Editing a minibinder against a Gluconobacter UPF0033 protein

An arginine stands on a helix of the UPF0033 domain-containing protein from Gluconobacter, between a nonpolar patch and an aspartate. It offers a binder a positive charge, hydrogen bond donors and a long stem to rest against. This protein is the target of a 72-residue minibinder.

Target sequence, possibly one domain of the full protein: MCVTENETFFIDITEKKCPMTTVYVRAKLDTMTSGQRLEVRLRGTETRKNVGASVKALGHAILADSPVTDSPDLYCLTVKHR

Starting binder: MHVLLGEPRKEGHTFYFEFITEEGEKFYAIYDLKEDTLELTYDGFDKEMTREMKEVLKPYAKFLDARAKANQ

Backbone model:
Amino acid sequence: MCVTENETFFIDITEKKCPMTTVYVRAKLDTMTSGQRLEVRLRGTETRKNVGASVKALGHAILADSPVTDSPDLYCLTVKHR
Amino acid sequence: MHVLLGEPRKEGHTFYFEFITEEGEKFYAIYDLKEDTLELTYDGFDKEMTREMKEVLKPYAKFLDARAKANQ
Repeated sequence: MCVTENETFFIDITEKKCPMTTVYVRAKLDTMTSGQRLEVRLRGTETRKNVGASVKALGHAILADSPVTDSPDLYCLTVKHR
Repeated sequence: MHVLLGEPRKEGHTFYFEFITEEGEKFYAIYDLKEDTLELTYDGFDKEMTREMKEVLKPYAKFLDARAKANQ
């Protein structure tokens, strides 16, 4: 019998502005369950800092935080749902 | 403006989304699922952002409502 696997989701907020960036990420995370992962593509170091701080404050883990190759203004965060 | 979003609270068909600023001040988005209305207790959002807030919170509220009913 196939057991339920932790799923990886994706959201792109590169076109969104604060505070909507945080709202979109939180709304998506709340549809998820423990251990599932969310990859967040975002634009700018301010959004990177704000989204990162927000998800950590909720108790989620940041598994990866890196710039997008050949796109110096873009970043990808991988968040593991608590 | 940086905000944290607190735990959503459901009262009947009304959903309360709490926002907390870096200064510790709170404001709310109050979405009524039955009437499809959004009220914000913060007046610093323009019409475009208010519309966007409703567009994101409506499906979120529908999800929370469905999950609550499935757990009963």

All structures and effects on binding here are computed, not measured, and reflect how a structure prediction model judges the interface. Each round edits the working design, meaning the best binder so far, and its edits are dropped unless they improve on it.

Round 1 makes the edits L4M and Y60R. On the binder's first strand, Leu4 grazes target Ser54, while on its helix Tyr60 rests against target Ala27 and Asp30 and hydrogen bonds to the latter. How does the design fare?

Result: It ranks far lower, and the model cannot place it with confidence. Losing the aromatic ring is a plausible cause, but the two edits are not separated.

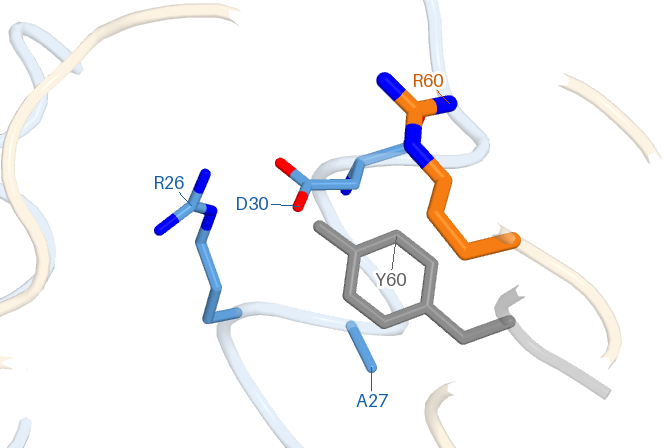
Y60R beside target Arg26, Ala27 and Asp30, with the old side chain in gray, the new one in orange and target residues in blue. Throughout, dashed lines are the polar contacts of just the one model drawn; the text follows the consensus of the predictions, so the two can differ.

Round 2 combines F45Y and V56I. The binder's loop residue Phe45 lies against target Pro19, and its helical Val56 meets target Met20, Val23 and Tyr24. What follows from enlarging both?

Result: The pair is predicted to weaken binding. Tyr45 keeps its contact, but Ile56 loses target Met20, and binder Met49 loses both Pro19 and Met20. The added bulk may disturb a close fit over the nonpolar patch.

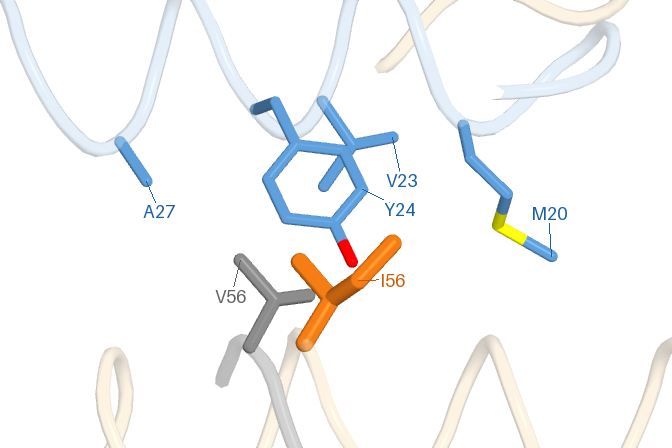
V56I with target Met20, Val23, Tyr24 and Ala27.

Round 3 tries V3A and Y60Q. Binder Val3, in the opening loop, touches target Pro19, and binder Tyr60 covers target Ala27 and Asp30. What do alanine and glutamine do here?

Result: They are predicted to be strongly deleterious, and no reliable binding arrangement emerges. Both edits remove nonpolar surface, so either could be responsible.

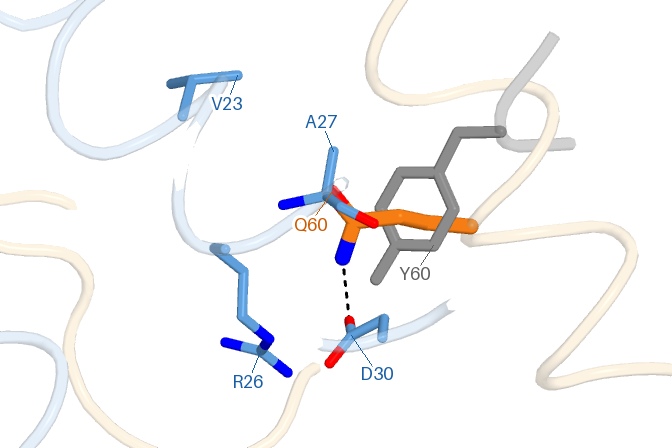
Y60Q with target Val23, Arg26, Ala27 and Asp30.

Round 4 introduces G6I and F63I. Gly6, on the binder's first strand, makes a backbone hydrogen bond to target Arg26, and Phe63, on its helix, leans on target Thr31. Where does this variant rank?

Result: It ranks lower. Ile63 still reaches Thr31, but Ile6 only brushes Arg26, and binder Glu52 loses target Met20 and Tyr24. The lost hydrogen bonds may contribute, though neither edit can be singled out.

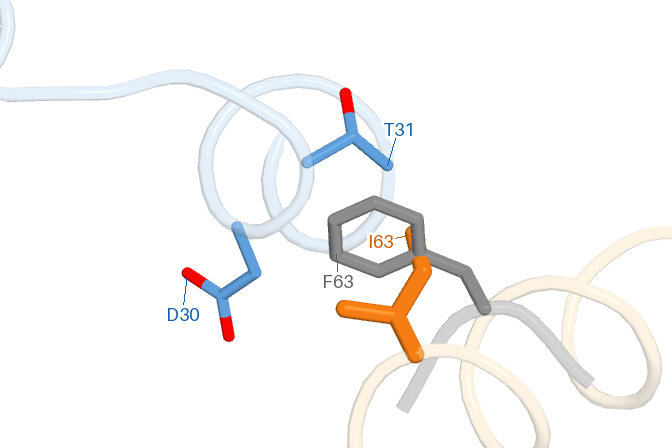
F63I with target Asp30 and Thr31.

Round 5 pairs P8D with F45I. Binder Pro8, on the first strand, is just within reach of target Arg26 and Asp30, while binder Phe45 sits against target Pro19. How does the prediction respond?

Result: The variant comes out far behind. Asp8 forms a salt bridge with Arg26 but lies near the like charge of Asp30. Ile45 retains Pro19, while binder His2 loses target Asn50 and binder Glu22 approaches target Glu46. Repulsion and lost contacts may outweigh the new bridge.

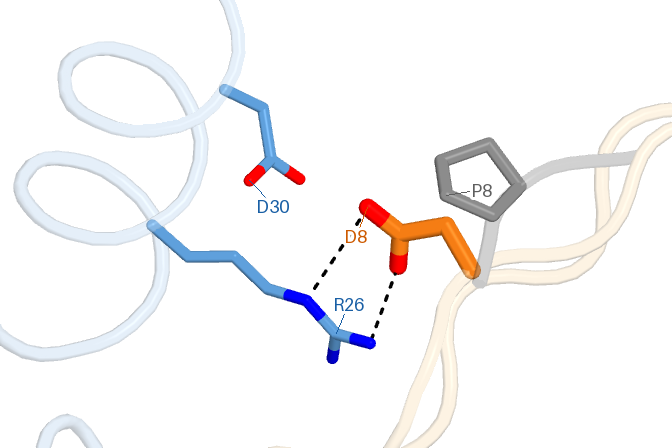
P8D with target Arg26 and Asp30.

Round 6 places R51E and Y60W on the binder's helix. Arg51 has no consistent target contact, and Tyr60 lies on target Ala27 and Asp30, hydrogen bonding to the aspartate. What is the effect?

Result: The pair is predicted to strengthen binding, and both edits enter the working design. Trp60 keeps the tyrosine's contacts, hydrogen bond included, and also rests on target Arg26, while binder Met1 gains target Pro19. A broader ring that still donates a hydrogen bond probably suits this spot, although R51E may also contribute.

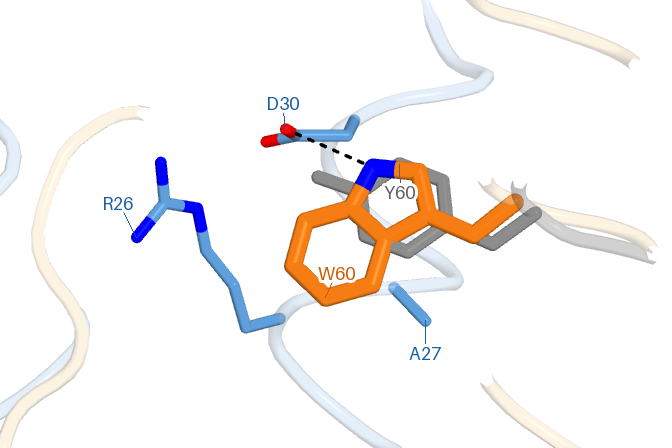
Y60W with target Arg26, Ala27 and Asp30.

Round 7 makes G6I alone. Binder Gly6 still hydrogen bonds through its backbone to target Arg26. How does isoleucine compare?

Result: It is predicted to diminish binding sharply. The hydrogen bond disappears, leaving only a glancing contact with Arg26. With its present neighbors, position 6 probably cannot hold a branched side chain and keep the backbone aimed at the arginine.

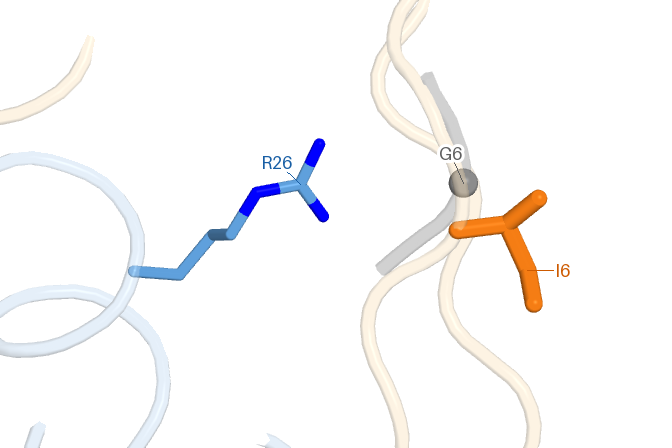
G6I with target Arg26.

Round 8 combines G6I with K62I. Binder Gly6 has its backbone bond to target Arg26, whereas Lys62 on the binder's helix has no lasting target contact. What happens when both change?

Result: The variant comes out behind in the prediction. Ile6 again only skims Arg26, and Ile62 stays clear of the target. Binder Leu4 gains target Ala57, but binder Glu52 loses its salt bridge to target Lys16. The missing backbone bond is again a likely cost.

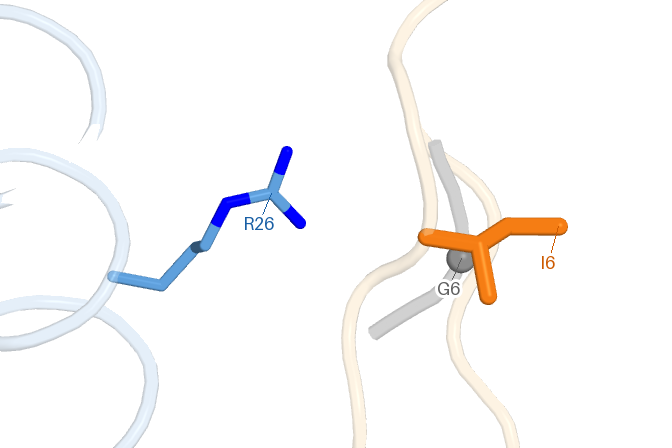
G6I beside target Arg26.

Round 9 tests L5E. Leu5, on the binder's first strand, nestles against target Val23 and Arg26 and makes a backbone hydrogen bond to that arginine. What does an acidic side chain do?

Result: The design ranks far lower. Glu5 has no stable target contact, the binder shifts, and its Met1 and His2 lose target Pro19 and Asn50, respectively. The strand seems to need a nonpolar anchor at Val23, and nothing here replaces the leucine.

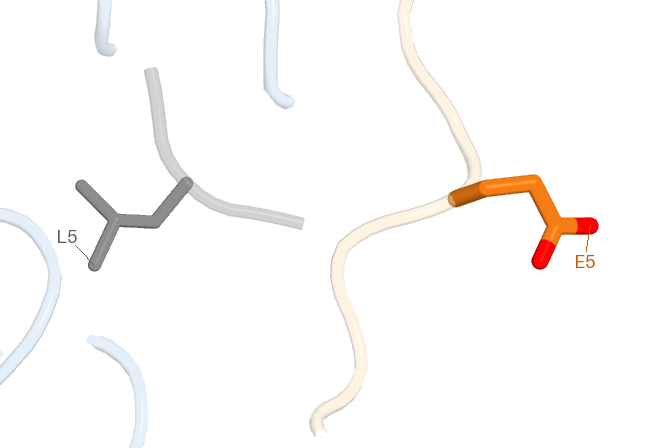
L5E, with the old binder overlaid on the new pose and no target residue near enough to draw.

Round 10 makes the edit W60A. Binder Trp60 spans target Arg26, Ala27 and Asp30 and hydrogen bonds to Asp30. How does a methyl group compare with the ring?

Result: The edit is predicted to weaken binding greatly. Ala60 reaches only Ala27, the binder moves, and its His2 loses target Asn50. This single edit suggests that a large ring at position 60 helps seat the whole binder, in keeping with the arginine and glutamine variants.

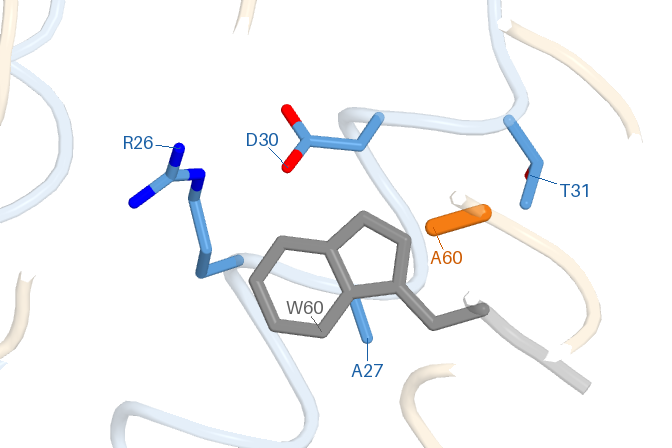
W60A with target Arg26, Ala27, Asp30 and Thr31.

Round 11 tries E52F on the binder's helix. Glu52 forms a salt bridge with target Lys16, lies against target Met20 and Tyr24, and hydrogen bonds to that tyrosine. What does phenylalanine bring?

Result: It is predicted to be highly deleterious, with no dependable placement of the binder. Phenylalanine can make neither the salt bridge nor the hydrogen bond, which probably matters more than its added nonpolar surface.

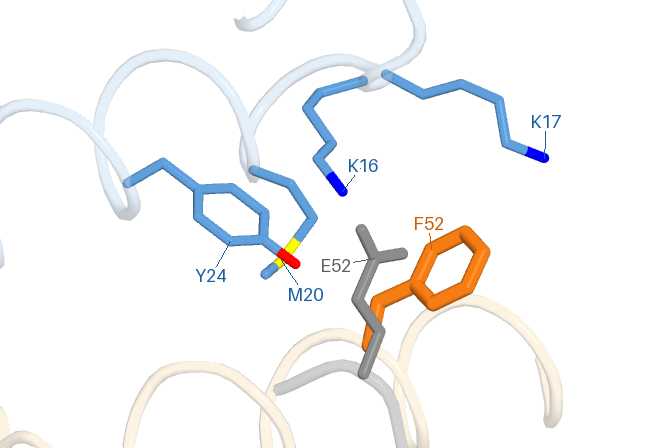
E52F with target Lys16, Lys17, Met20 and Tyr24.

Round 12 applies L5E and G6I together. Binder Leu5 rests on target Val23 and Arg26, and both it and Gly6 make backbone hydrogen bonds to Arg26. How does the combination fare?

Result: It is predicted to boost binding, and both edits join the working design. Ile6 now rests on Val23 and Arg26 and makes the backbone bond, while Glu5 only grazes target Ala57. Binder Leu4 gains Ala57 and trades packing against target Ser54 for a backbone hydrogen bond to it. Binder Glu7 loses its salt bridge to Arg26 but also leaves the like charge of target Asp30.

Each edit alone ranks far lower, so the predicted benefit depends on the pair. The strand probably rearranges, with isoleucine taking over the anchoring role once leucine vacates it.

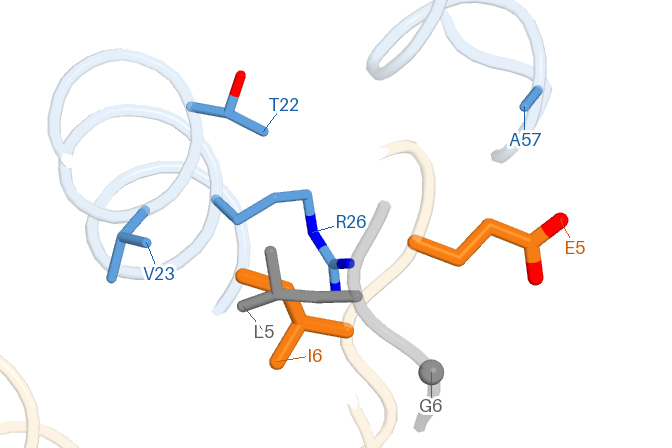
L5E and G6I with target Thr22, Val23, Arg26 and Ala57.

Round 13 combines E22Q and L64R. The binder's loop residue Glu22 lightly contacts target Asn50 and Ala53, and its helical Leu64 brushes target Asp30. What do these charge changes do?

Result: The variant comes out far behind in the prediction. Arg64 forms a salt bridge with Asp30, but the binder shifts, leaving Gln22 with only faint contacts. Binder His2 loses target Glu46, and binder Met1 loses target Pro19. As in round 5, a new salt bridge apparently fails to offset disruption elsewhere.

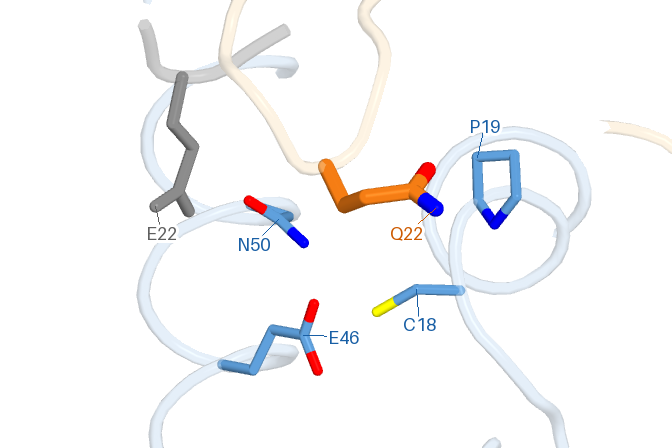
E22Q with target Cys18, Pro19, Glu46 and Asn50, the old binder overlaid on the new pose.

Round 14 makes T14I on the binder's second strand and E35T in a loop. Neither Thr14 nor Glu35 consistently meets the target. Does the ranking move?

Result: The pair is predicted to be neutral and is not kept. Both new residues also stay off the interface, which likely explains the similar ranking.

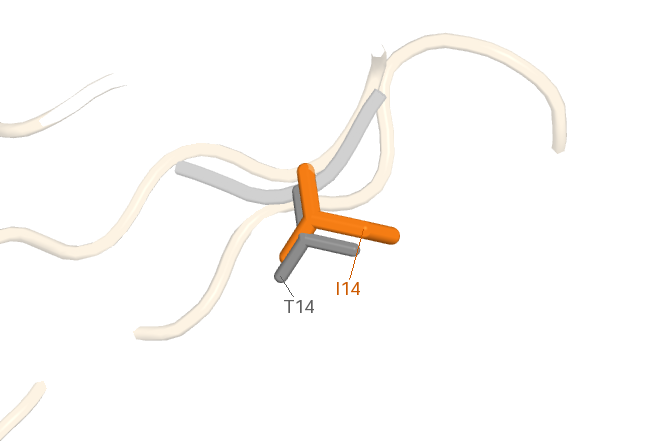
T14I, with no target residue near enough to draw.

Round 15 tests K62I alone. Lys62 sits on the binder's helix without a lasting target contact. What is the outcome?

Result: The design ranks about the same, and the working design stands. Ile62 does not engage the target either, which suggests that G6I drives the drop in round 8.

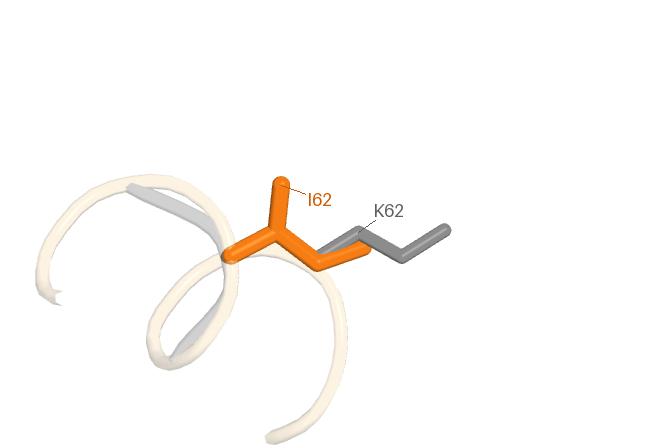
K62I, with no target residue within drawing range.

Round 16 pairs T14I with E23D. Binder Thr14, on the second strand, and Glu23, in a loop, both lack stable target contacts. How does this variant compare?

Result: It comes out roughly level in the prediction, and neither edit is carried forward. Ile14 and Asp23 find no target partner, so these positions appear tolerant of such changes.

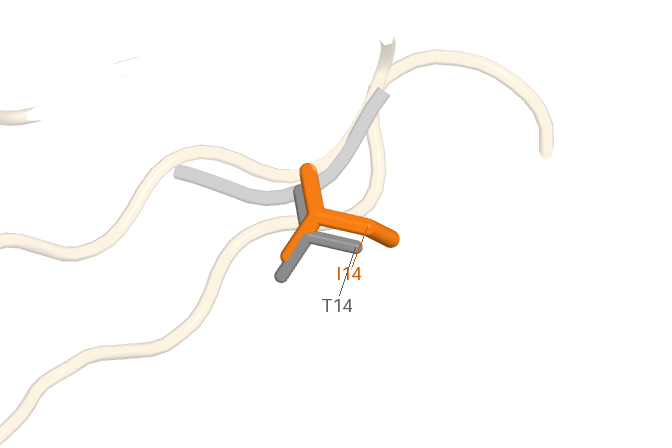
T14I, with no target residue close enough to show.

Round 17 introduces P59K. Pro59 lies in the binder's helix next to Trp60 and has no consistent target contact. What does lysine do there?

Result: The edit is predicted to be beneficial and enters the working design. Lys59 stays off the target, but binder His2 gains target Cys18, binder Met49 gains target Lys17, and binder Arg67 hydrogen bonds to the backbone of target Asp30. Binder Met1 and Phe19 lose target Pro19 and Val23, respectively. Proline cannot donate a helical backbone hydrogen bond, so replacing it may let the helix settle more favorably.

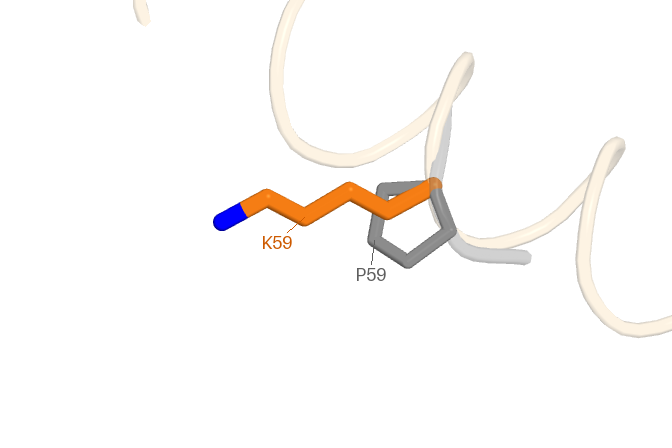
P59K, with no target residue near enough to draw.

Round 18 makes the edit L4V. On the binder's first strand, Leu4 lies against target Ala53 and Ala57 and makes a backbone hydrogen bond to target Ser54. How does the shorter side chain fare?

Result: It ranks lower and is dropped. Val4 keeps the backbone bond but loses both alanines, and binder His2 and Met53 lose target Cys18 and Val23, respectively. Gains elsewhere, including a salt bridge from binder Glu22 to target Lys49, do not appear to compensate. Valine is probably too short to reach the alanines.

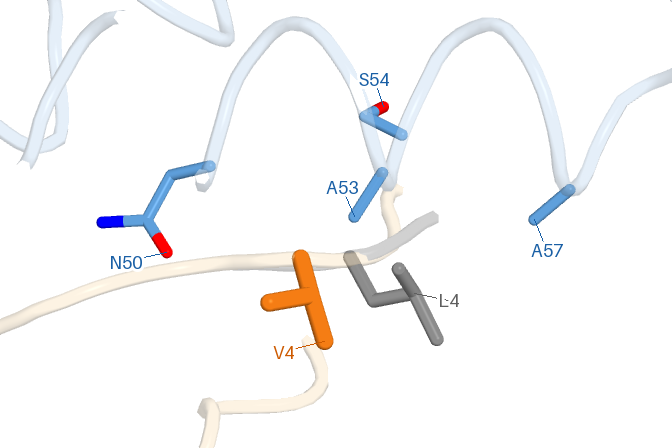
L4V with target Asn50, Ala53, Ser54 and Ala57.

The best design overall is the working design from round 17, carrying L5E, G6I, R51E, P59K and Y60W. It ranks far higher than the start, and its interface is predicted with confidence.

Final binder: MHVLEIEPRKEGHTFYFEFITEEGEKFYAIYDLKEDTLELTYDGFDKEMTEEMKEVLKKWAKFLDARAKANQ

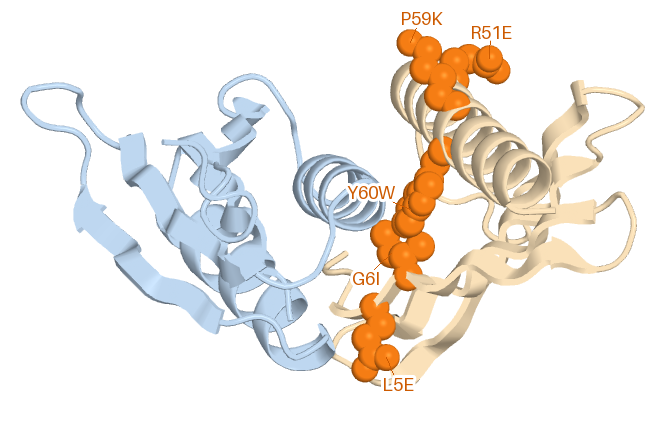
The final complex, with the target in pale blue, the binder in pale orange and side chains that differ from the start as orange spheres.

For this target, the predictions favor a binder helix with a large aromatic hydrogen bond donor at position 60, where tryptophan covers target Arg26, Ala27 and Asp30. They also favor glutamate at binder position 52, facing target Lys16 and Tyr24. The binder's nonpolar Val3, Phe45, Met49, Met53 and Val56 cover the patch around target Pro19, Met20 and Val23, and its Phe63 meets target Thr31, though none of these is tested alone.

On the binder's first strand, the predictions favor leucine at position 4 to reach target Ala53 and Ala57. They also favor a nonpolar anchor on target Val23 with a backbone hydrogen bond to Arg26, best supplied by Ile6 together with Glu5. Nearby, binder His2 hydrogen bonds to target Glu46 and Asn50, and several low-ranking variants lose one of those links.

The modelled results argue against proline at binder position 59, shrinking positions 4 or 60, phenylalanine at 52, and making either L5E or G6I without the other. They give little support to adding salt bridges at the expense of existing packing and hydrogen bonds.